# Side-chain fit at the surface of an acyl-CoA thioesterase

The site considered here, on an acyl-CoA thioesterase from Burkholderiales, mixes aromatic and aliphatic side chains with charged groups and exposed backbone. The chemical problem is to cover the nonpolar surface without crowding it or stripping polar groups of their partners. All structures and binding changes described here come from computational prediction rather than laboratory measurement.

Target sequence: MLSYVHPVRIGFGDCDPAGIVYYPNFFRWFDDAVHAMFFSIGESHDRSREQDLIVWPLADAGASFRAPARYNECIEIHSRVESFTAKTFRVAHRAMRGDTLLAEGWEVRFIGEPHPDDPKRMRAIPLPESLRRLFDDTAAPSAQP

Starting design, a 78-residue minibinder: MFTFNDEEDAKGFAEAMLHMTRFAVERYPSPRREALLREYESEFAEKEREAASGKISARELKNAAIQLFNIFDYRMRQ

Predicted starting complex, target first:
Amino acid sequence: MLSYVHPVRIGFGDCDPAGIVYYPNFFRWFDDAVHAMFFSIGESHDRSREQDLIVWPLADAGASFRAPARYNECIEIHSRVESFTAKTFRVAHRAMRGDTLLAEGWEVRFIGEPHPDDPKRMRAIPLPESLRRLFDDTAAPSAQP
Amino acid sequence: MFTFNDEEDAKGFAEAMLHMTRFAVERYPSPRREALLREYESEFAEKEREAASGKISARELKNAAIQLFNIFDYRMRQ
């Protein structure tokens, strides 16, 4: 099961004037968590750039916000790869303050390459066999609750 | 619990993508990165106008926001 816990200390700049986290920052933290998760298994932007690949753009995403997070709190982003296809993988996120669920997120991501006909587009490639084997051997627990 | 319908989802993602884009430039500012941010803002504003006029759907607006962010993020890393 590929999973990761990404710690976040909530700064003043992450919050609105009332000291409550401005919700787009959860999407930023989810993105940070995905990159940290892959770095922990030796997958990185530097390595992908050597192969002219783009890691790990979004195909789709969403979130539900359950409780406010506030300035100066320490939270954790718990992330896991839930499933994958030939070209995509799904990541689930839970933003936690201790045992309190603050937000849930999901992302569908892929590995991209520059589109040959248009520099303002990219296209998905099939997931490399090494990643598929990693997902098969250590895939996030089945979504079977 | 806060969730989005399709139109609110597109607007919510537009705000989140713009925020992530602005945050990236603020952390590591340069004339090149500021120009990339302005390009992103201009292209997304055009998509917002198309959605407001009914030329594209809320789902298409969300997809455009995602695609613009993906390209921006890639170009930032170049």

Each variant is made from the running best and compared with it. Replacements always refer to the binder.

## 1. Positions 9 and 13

Asp9→Asn and Phe13→Ala, in helix 1, are together predicted to improve binding. Asn9 grazes target Ala63, where the aspartate had no lasting contact. Ala13 keeps the phenylalanine's contact with target Phe27 but no longer reaches Ala61. Binder Phe69 now meets target Leu58, so removing the ring may let the helices settle differently, although neither replacement is tested alone. This variant becomes the running best.

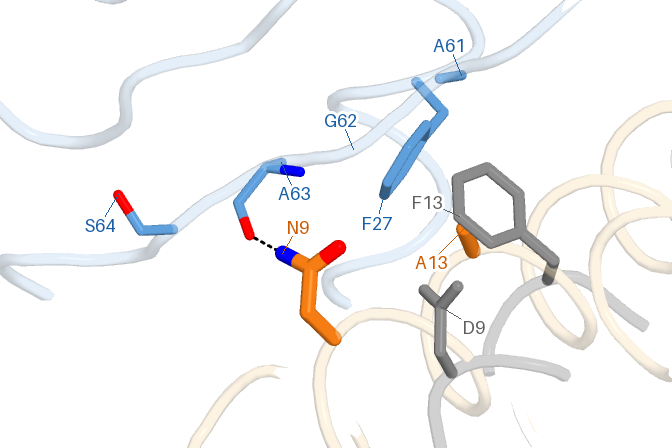
Phe13→Ala and Asp9→Asn near target Phe27, Ala61 and Ala63, with old side chains gray, new ones orange and target residues blue. In every panel, a dashed line is a polar contact in that particular model; the description keeps to bonds found in a majority of the models.

## 2. Positions 12, 16 and 20

Gly12→Val, Ala16→Tyr and Met20→Asp are predicted to impair binding severely. Val12 adds contact with target Tyr23, while Tyr16 leaves target Pro24, reaches Arg28 and hydrogen-bonds to the Phe27 backbone. Asp20 loses the methionine's contact with target Phe27 and only brushes Arg28. Crowding at position 16 and lost nonpolar cover at position 20 are both plausible costs.

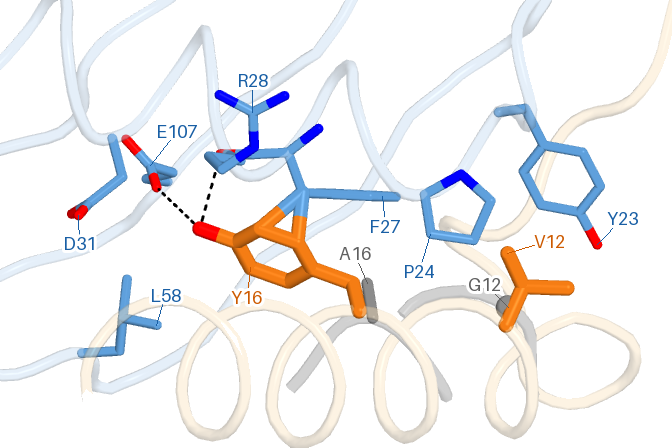
Ala16→Tyr and Gly12→Val beside target Tyr23, Pro24, Phe27 and Arg28.

## 3. Positions 3 and 73

Thr3→Leu in the N-terminal loop and Asp73→Ile in helix 3 are predicted to be harmless. Neither old residue engages the target consistently, whereas Leu3 meets target Phe65 and Ile73 meets target Ile54 and Pro57. Binder Arg77 trades target His45 for a salt bridge with Asp52. The added nonpolar contacts bring no net gain, and the running best stands.

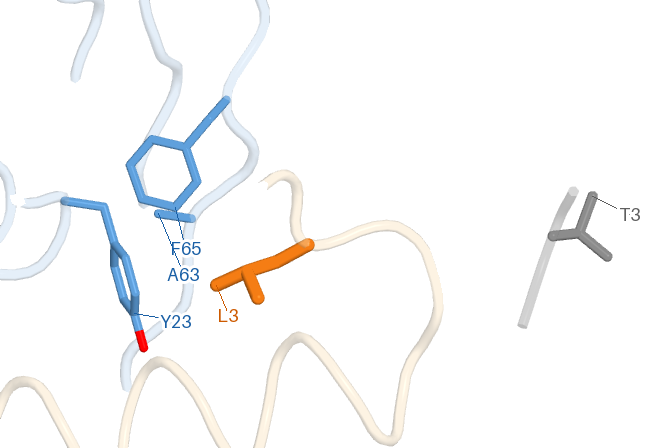
Thr3→Leu near target Tyr23 and Phe65, with the old binder superimposed on the new pose.

## 4. Positions 7, 19 and 23

With Glu7→Asp, His19→Val and Phe23→Asp, all in helix 1, the predicted effect is negative. Position 7 stays clear of the target. His19 touches target Tyr22, Pro24 and Asn25 and hydrogen-bonds to the last, but valine has no polar side-chain group and retains only Pro24. Asp23 still lies against target Arg28, yet their opposite charges apparently do not compensate.

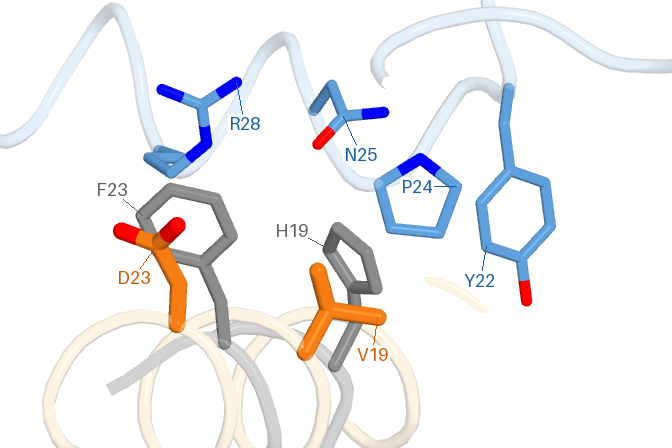
His19→Val and Phe23→Asp facing target Tyr22, Pro24, Asn25 and Arg28.

## 5. Positions 1 and 71

The variant with Met1→Gly and Ile71→Tyr is predicted to bind more tightly. Ile71 rests against target Arg121, whereas the tyrosine lies along Pro119 and Lys120, whose ring and methylene chain suit an aromatic face. Binder Glu43 forms a salt bridge with that lysine, and binder Arg75 no longer sits close to its like charge. Gly1 only skims target Arg66, where methionine had no lasting contact. Both replacements are carried forward.

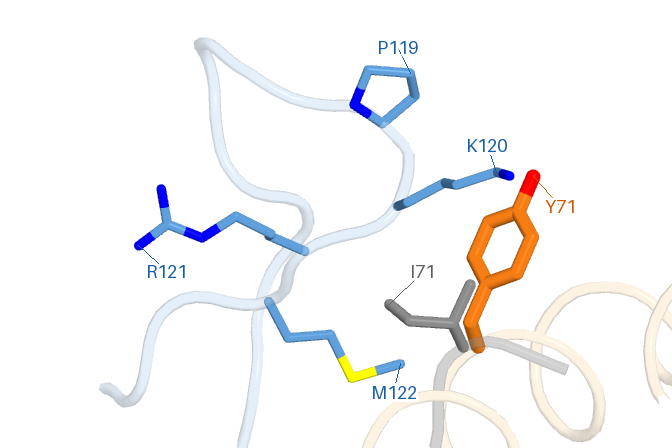
Ile71→Tyr beside target Pro119, Lys120 and Arg121.

## 6. Positions 4, 66 and 71

Phe4→Trp, Ile66→Tyr and Tyr71→Trp are predicted to diminish binding sharply. Trp4 adds target Tyr23 to its Phe65 contact, and Trp71 keeps the tyrosine's partners. Tyr66 gives up target Leu58 while gaining a hydrogen bond to the Ala61 backbone. Binder Ala13 and Tyr74 lose target Phe27 and Met122, respectively, suggesting that the added bulk shifts the helices.

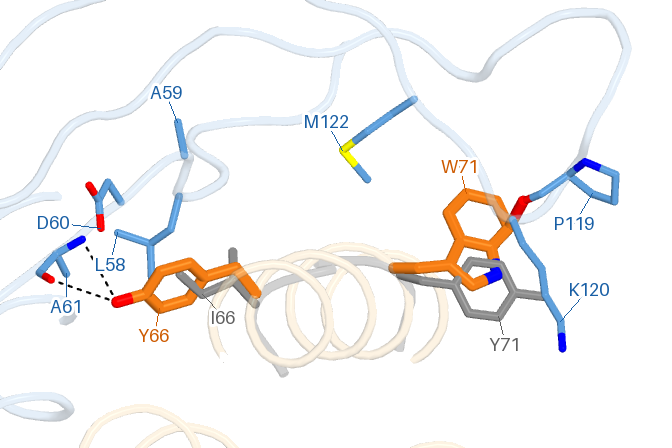
Ile66→Tyr and Tyr71→Trp near target Leu58, Ala61, Pro119 and Lys120.

## 7. Positions 16 and 19

Ala16→Gly with His19→Val is predicted to be harmful. Without alanine's methyl group, position 16 has only a faint hold on target Pro24 and Phe27, and glycine also tends to destabilize helices. Val19 touches target Asn25 but loses Tyr22, Pro24 and the hydrogen bond. Either replacement could account for the decline.

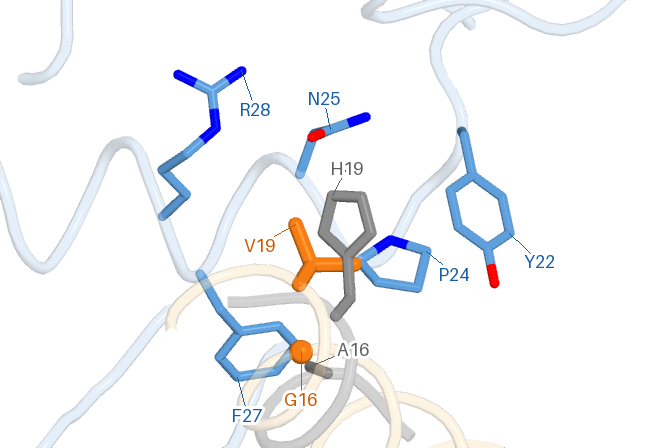
His19→Val and Ala16→Gly near target Tyr22, Pro24, Asn25 and Phe27.

## 8. Positions 12 and 15

For Gly12→Ile and Glu15→Leu, the predicted effect is strongly negative. Ile12 settles against target Tyr23 and Phe65, where glycine only grazed the tyrosine. Leu15 loses the glutamate's faint contact with target Tyr23, and binder Met17, His19 and Tyr71 each lose a partner. A hydrophobic residue left exposed at position 15 may be costly, but the contacts do not explain the size of the drop.

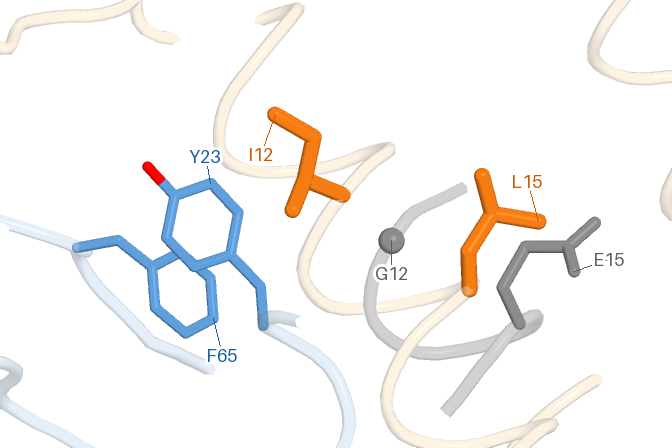
Gly12→Ile and Glu15→Leu near target Tyr23 and Phe65.

## 9. Positions 43 and 62

Glu43→Ala in helix 2 and Lys62→Arg in helix 3 are predicted to impair binding. Alanine removes the salt bridge with target Lys120. Arginine preserves the one with target Asp60 but loses the lysine's hydrogen bond to the Ala61 backbone, so conserving charge does not conserve every interaction.

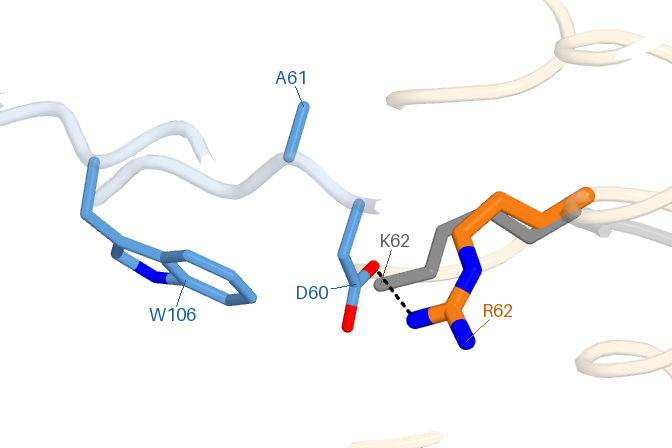
Lys62→Arg beside target Asp60, Ala61 and Trp106.

## 10. Positions 12, 16 and 17

A variant carrying Gly12→Trp, Ala16→Leu and Met17→Pro is predicted to bind far more weakly. Despite their size, Trp12 merely brushes target Tyr23 and Leu16 reaches only the alanine's partners, target Pro24 and Phe27. Pro17 loses the methionine's contact with target Leu58 and lacks the backbone NH that a helix needs. Distortion of helix 1 would fit the contacts also lost by binder Ala13 and His19.

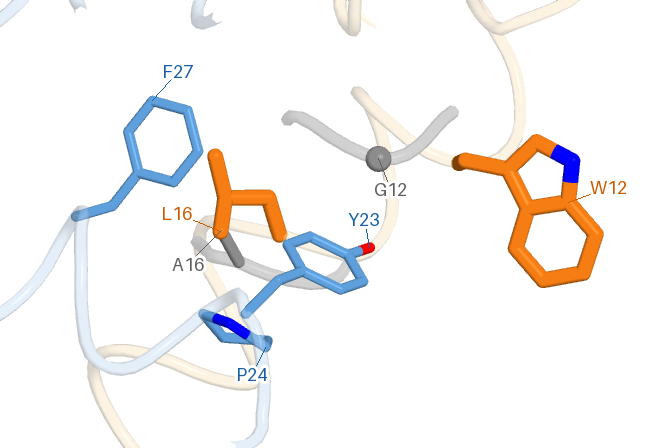
Ala16→Leu and Gly12→Trp near target Tyr23, Pro24 and Phe27.

## 11. Positions 2 and 15

Phe2→Asp and Glu15→Leu are predicted to diminish binding. The loop's phenylalanine lies against target Phe65, and the aspartate finds no lasting partner in its place. Leu15, like the glutamate, only skims target Tyr23. Uncovering the target's phenylalanine may matter, although Leu15 is also shared with variant 8.

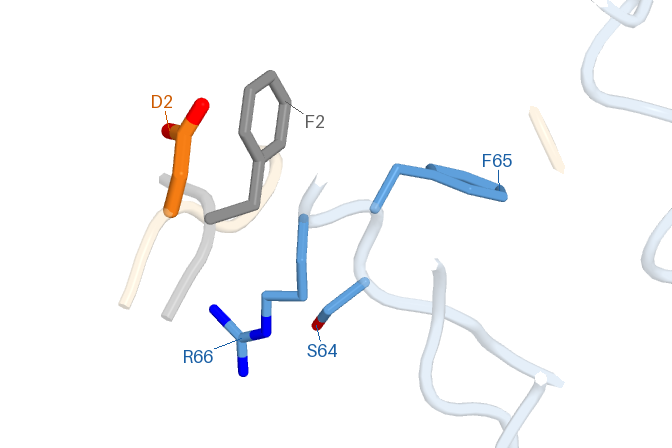
Phe2→Asp near target Ser64, Phe65 and Arg66.

## 12. Positions 2, 3 and 12

Together, Phe2→Asp, Thr3→Leu and Gly12→Ile are predicted to boost binding. Asp2 leaves target Phe65 for a salt bridge with Arg66. Unlike the unengaged threonine, Leu3 contacts target Tyr23, Phe65, Arg66 and Ala67, and its backbone hydrogen-bonds to that of Phe65. Ile12 covers target Tyr23, Pro24 and Phe65, well beyond glycine's reach.

Each replacement has appeared before without a gain, so context seems decisive: the aliphatic side chains may take over the aromatic patch while the aspartate pairs with the arginine. This becomes the running best.

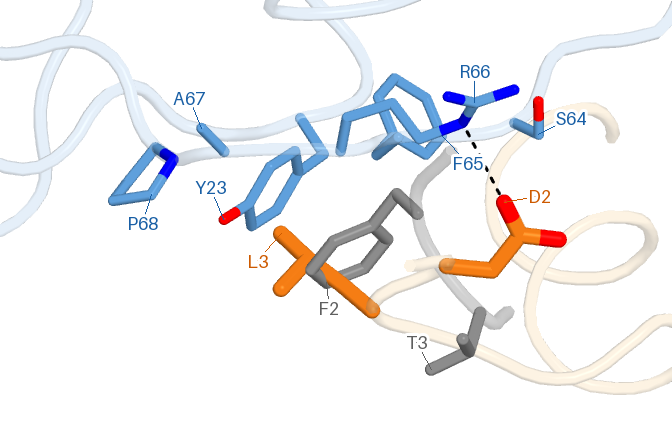
Thr3→Leu and Phe2→Asp near target Tyr23, Phe65 and Arg66, with the old binder superimposed on the new pose.

## 13. Positions 2 and 4

The predicted effect of Asp2→Met and Phe4→Met is negative. Met2 forfeits the salt bridge with target Arg66, and Met4 leaves target Tyr23 and Phe65, only grazing Ala63 and Ser64. Binder Leu3 also loses both aromatic partners and its backbone hydrogen bond, suggesting that the loop binds as a unit.

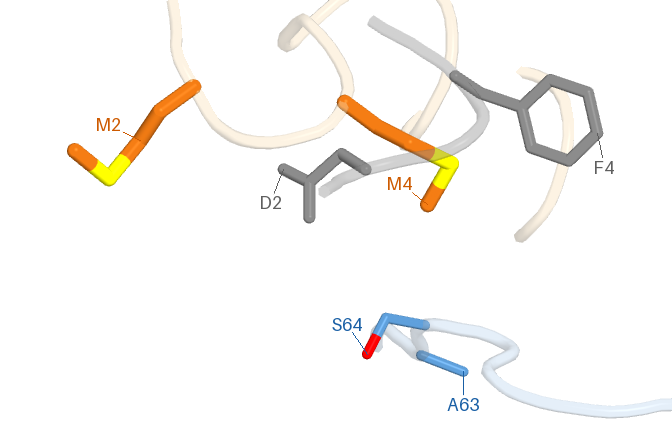
Asp2→Met and Phe4→Met near target Ala63 and Ser64, with the old binder superimposed on the new pose.

## 14. Positions 3, 16 and 67

Leu3→Gly, Ala16→Val and Gln67→Ile are predicted to be very harmful. Gly3 keeps none of the leucine's contacts, and binder Phe4 loses target Tyr23. Val16 still meets target Pro24 and Phe27, but binder Ile12 and Ala13 lose hold of them, perhaps because the branched side chain props the helix away. Position 67 remains marginal, skimming target Lys120 and Arg121.

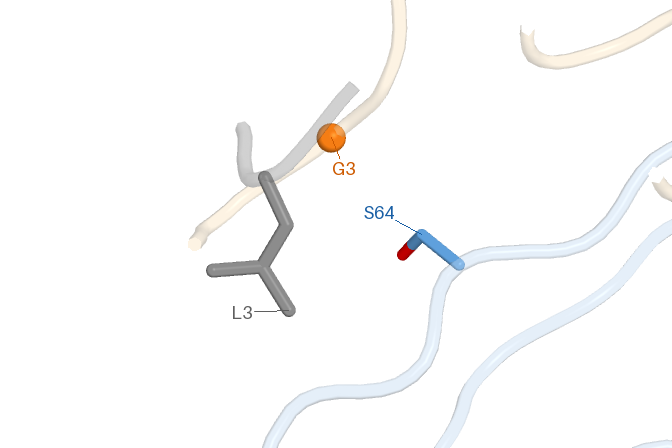
Leu3→Gly near target Ser64, with the old binder superimposed on the new pose.

## 15. Positions 43 and 74

Glu43→Gln and Tyr74→Trp leave predicted binding essentially unchanged. Gln43 loses the salt bridge with target Lys120. Trp74 keeps the tyrosine's partners, target Ile54 and Met122, adds Pro114, Lys120 and Arg121, and hydrogen-bonds to the backbone of Pro119 and Arg121. Gain and loss may cancel, or both may be small. Neither replacement is retained.

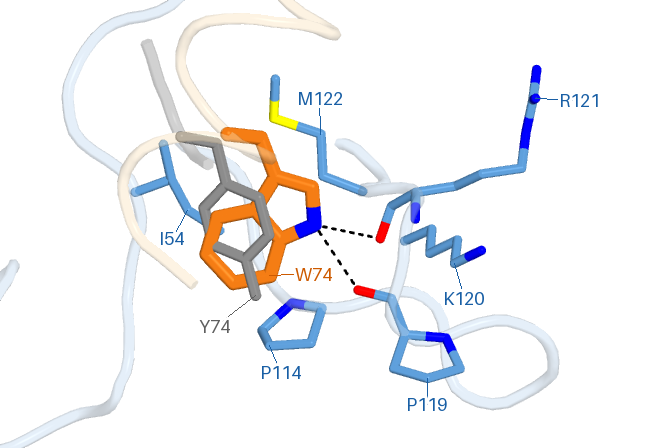
Tyr74→Trp among target Ile54, Pro114, Pro119, Arg121 and Met122.

## 16. Positions 13, 16 and 19

Ala13→Tyr, Ala16→Tyr and His19→Leu are predicted to impair binding greatly. Tyr13 extends beyond target Phe27 to Ala61, and Tyr16 adds Arg28 and a hydrogen bond to the Phe27 backbone. However, Leu19 loses target Asn25, and binder Met20 loses target Phe27, Arg28 and Asp31. The new rings probably displace the methionine from its site.

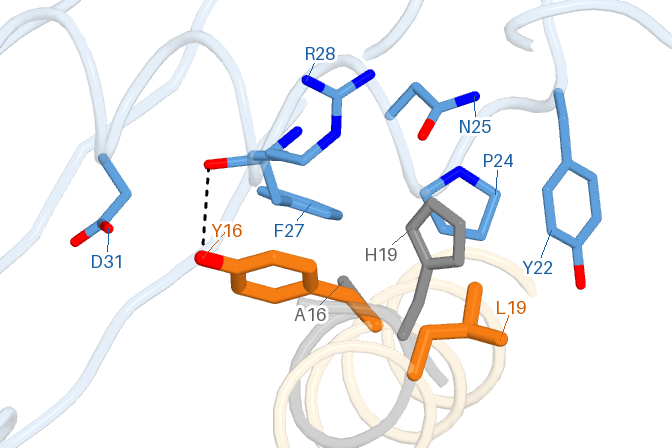
His19→Leu and Ala16→Tyr near target Pro24, Asn25, Phe27 and Arg28.

## 17. Positions 16 and 67

Ala16→Ser with Gln67→Arg is predicted to be harmless but brings no gain. Serine, close to alanine in size, keeps the contacts with target Pro24 and Phe27. Arg67 loses only the glutamine's faint contact with target Lys120 and Arg121. The running best is unchanged.

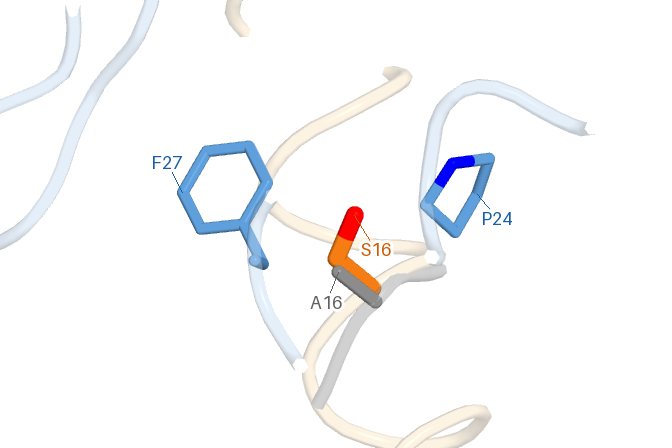
Ala16→Ser against target Pro24 and Phe27.

## What the target asks of a binder

The best design overall is variant 12, which combines Met1→Gly, Phe2→Asp, Thr3→Leu, Asp9→Asn, Gly12→Ile, Phe13→Ala and Ile71→Tyr. It has a confidently modelled interface and is predicted to bind much more tightly than the starting design.

Final sequence: GDLFNDEENAKIAAEAMLHMTRFAVERYPSPRREALLREYESEFAEKEREAASGKISARELKNAAIQLFNYFDYRMRQ

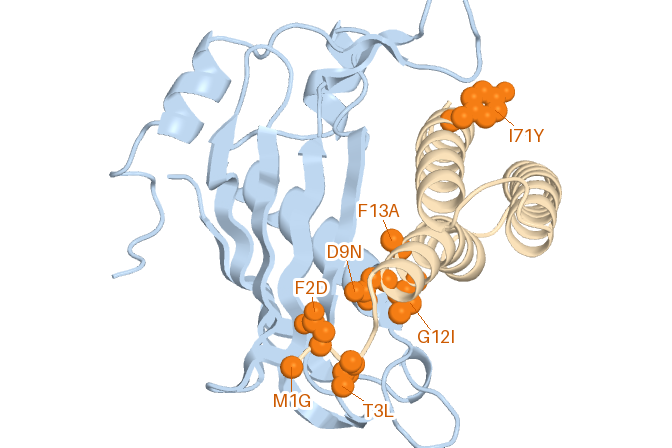
The final complex, with the target pale blue, the binder pale orange and side chains that differ from the start as orange spheres.

Because replacements come in groups, preferences at single positions remain inferences. The predictions favor hydrophobic cover of target Tyr23 and Phe65 by binder Leu3, Phe4 and Ile12, with Asp2 pairing with target Arg66. Near target Pro24 and Phe27, they favor small residues at binder positions 13 and 16, with alanine or serine at the latter. Further along helix 1, Met20 covers target Phe27 and Arg28, and His19 supplies a hydrogen bond to target Asn25.

On helix 3, the favored arrangement places Lys62 at target Asp60 and the Ala61 backbone, Ile66 and Phe69 at target Leu58, and Asn70 at that leucine's backbone. Aromatic rings at binder positions 71 and 74 cover target Pro119, Lys120, Ile54 and Met122, with binder Glu43 answering the lysine's charge.

The predictions argue against glycine or bulky residues at position 16, proline within helix 1, leucine at position 15, aliphatic substitutes for His19 and stripping the N-terminal loop of its anchors. Extra contacts appear to help only when the existing ones stay in place.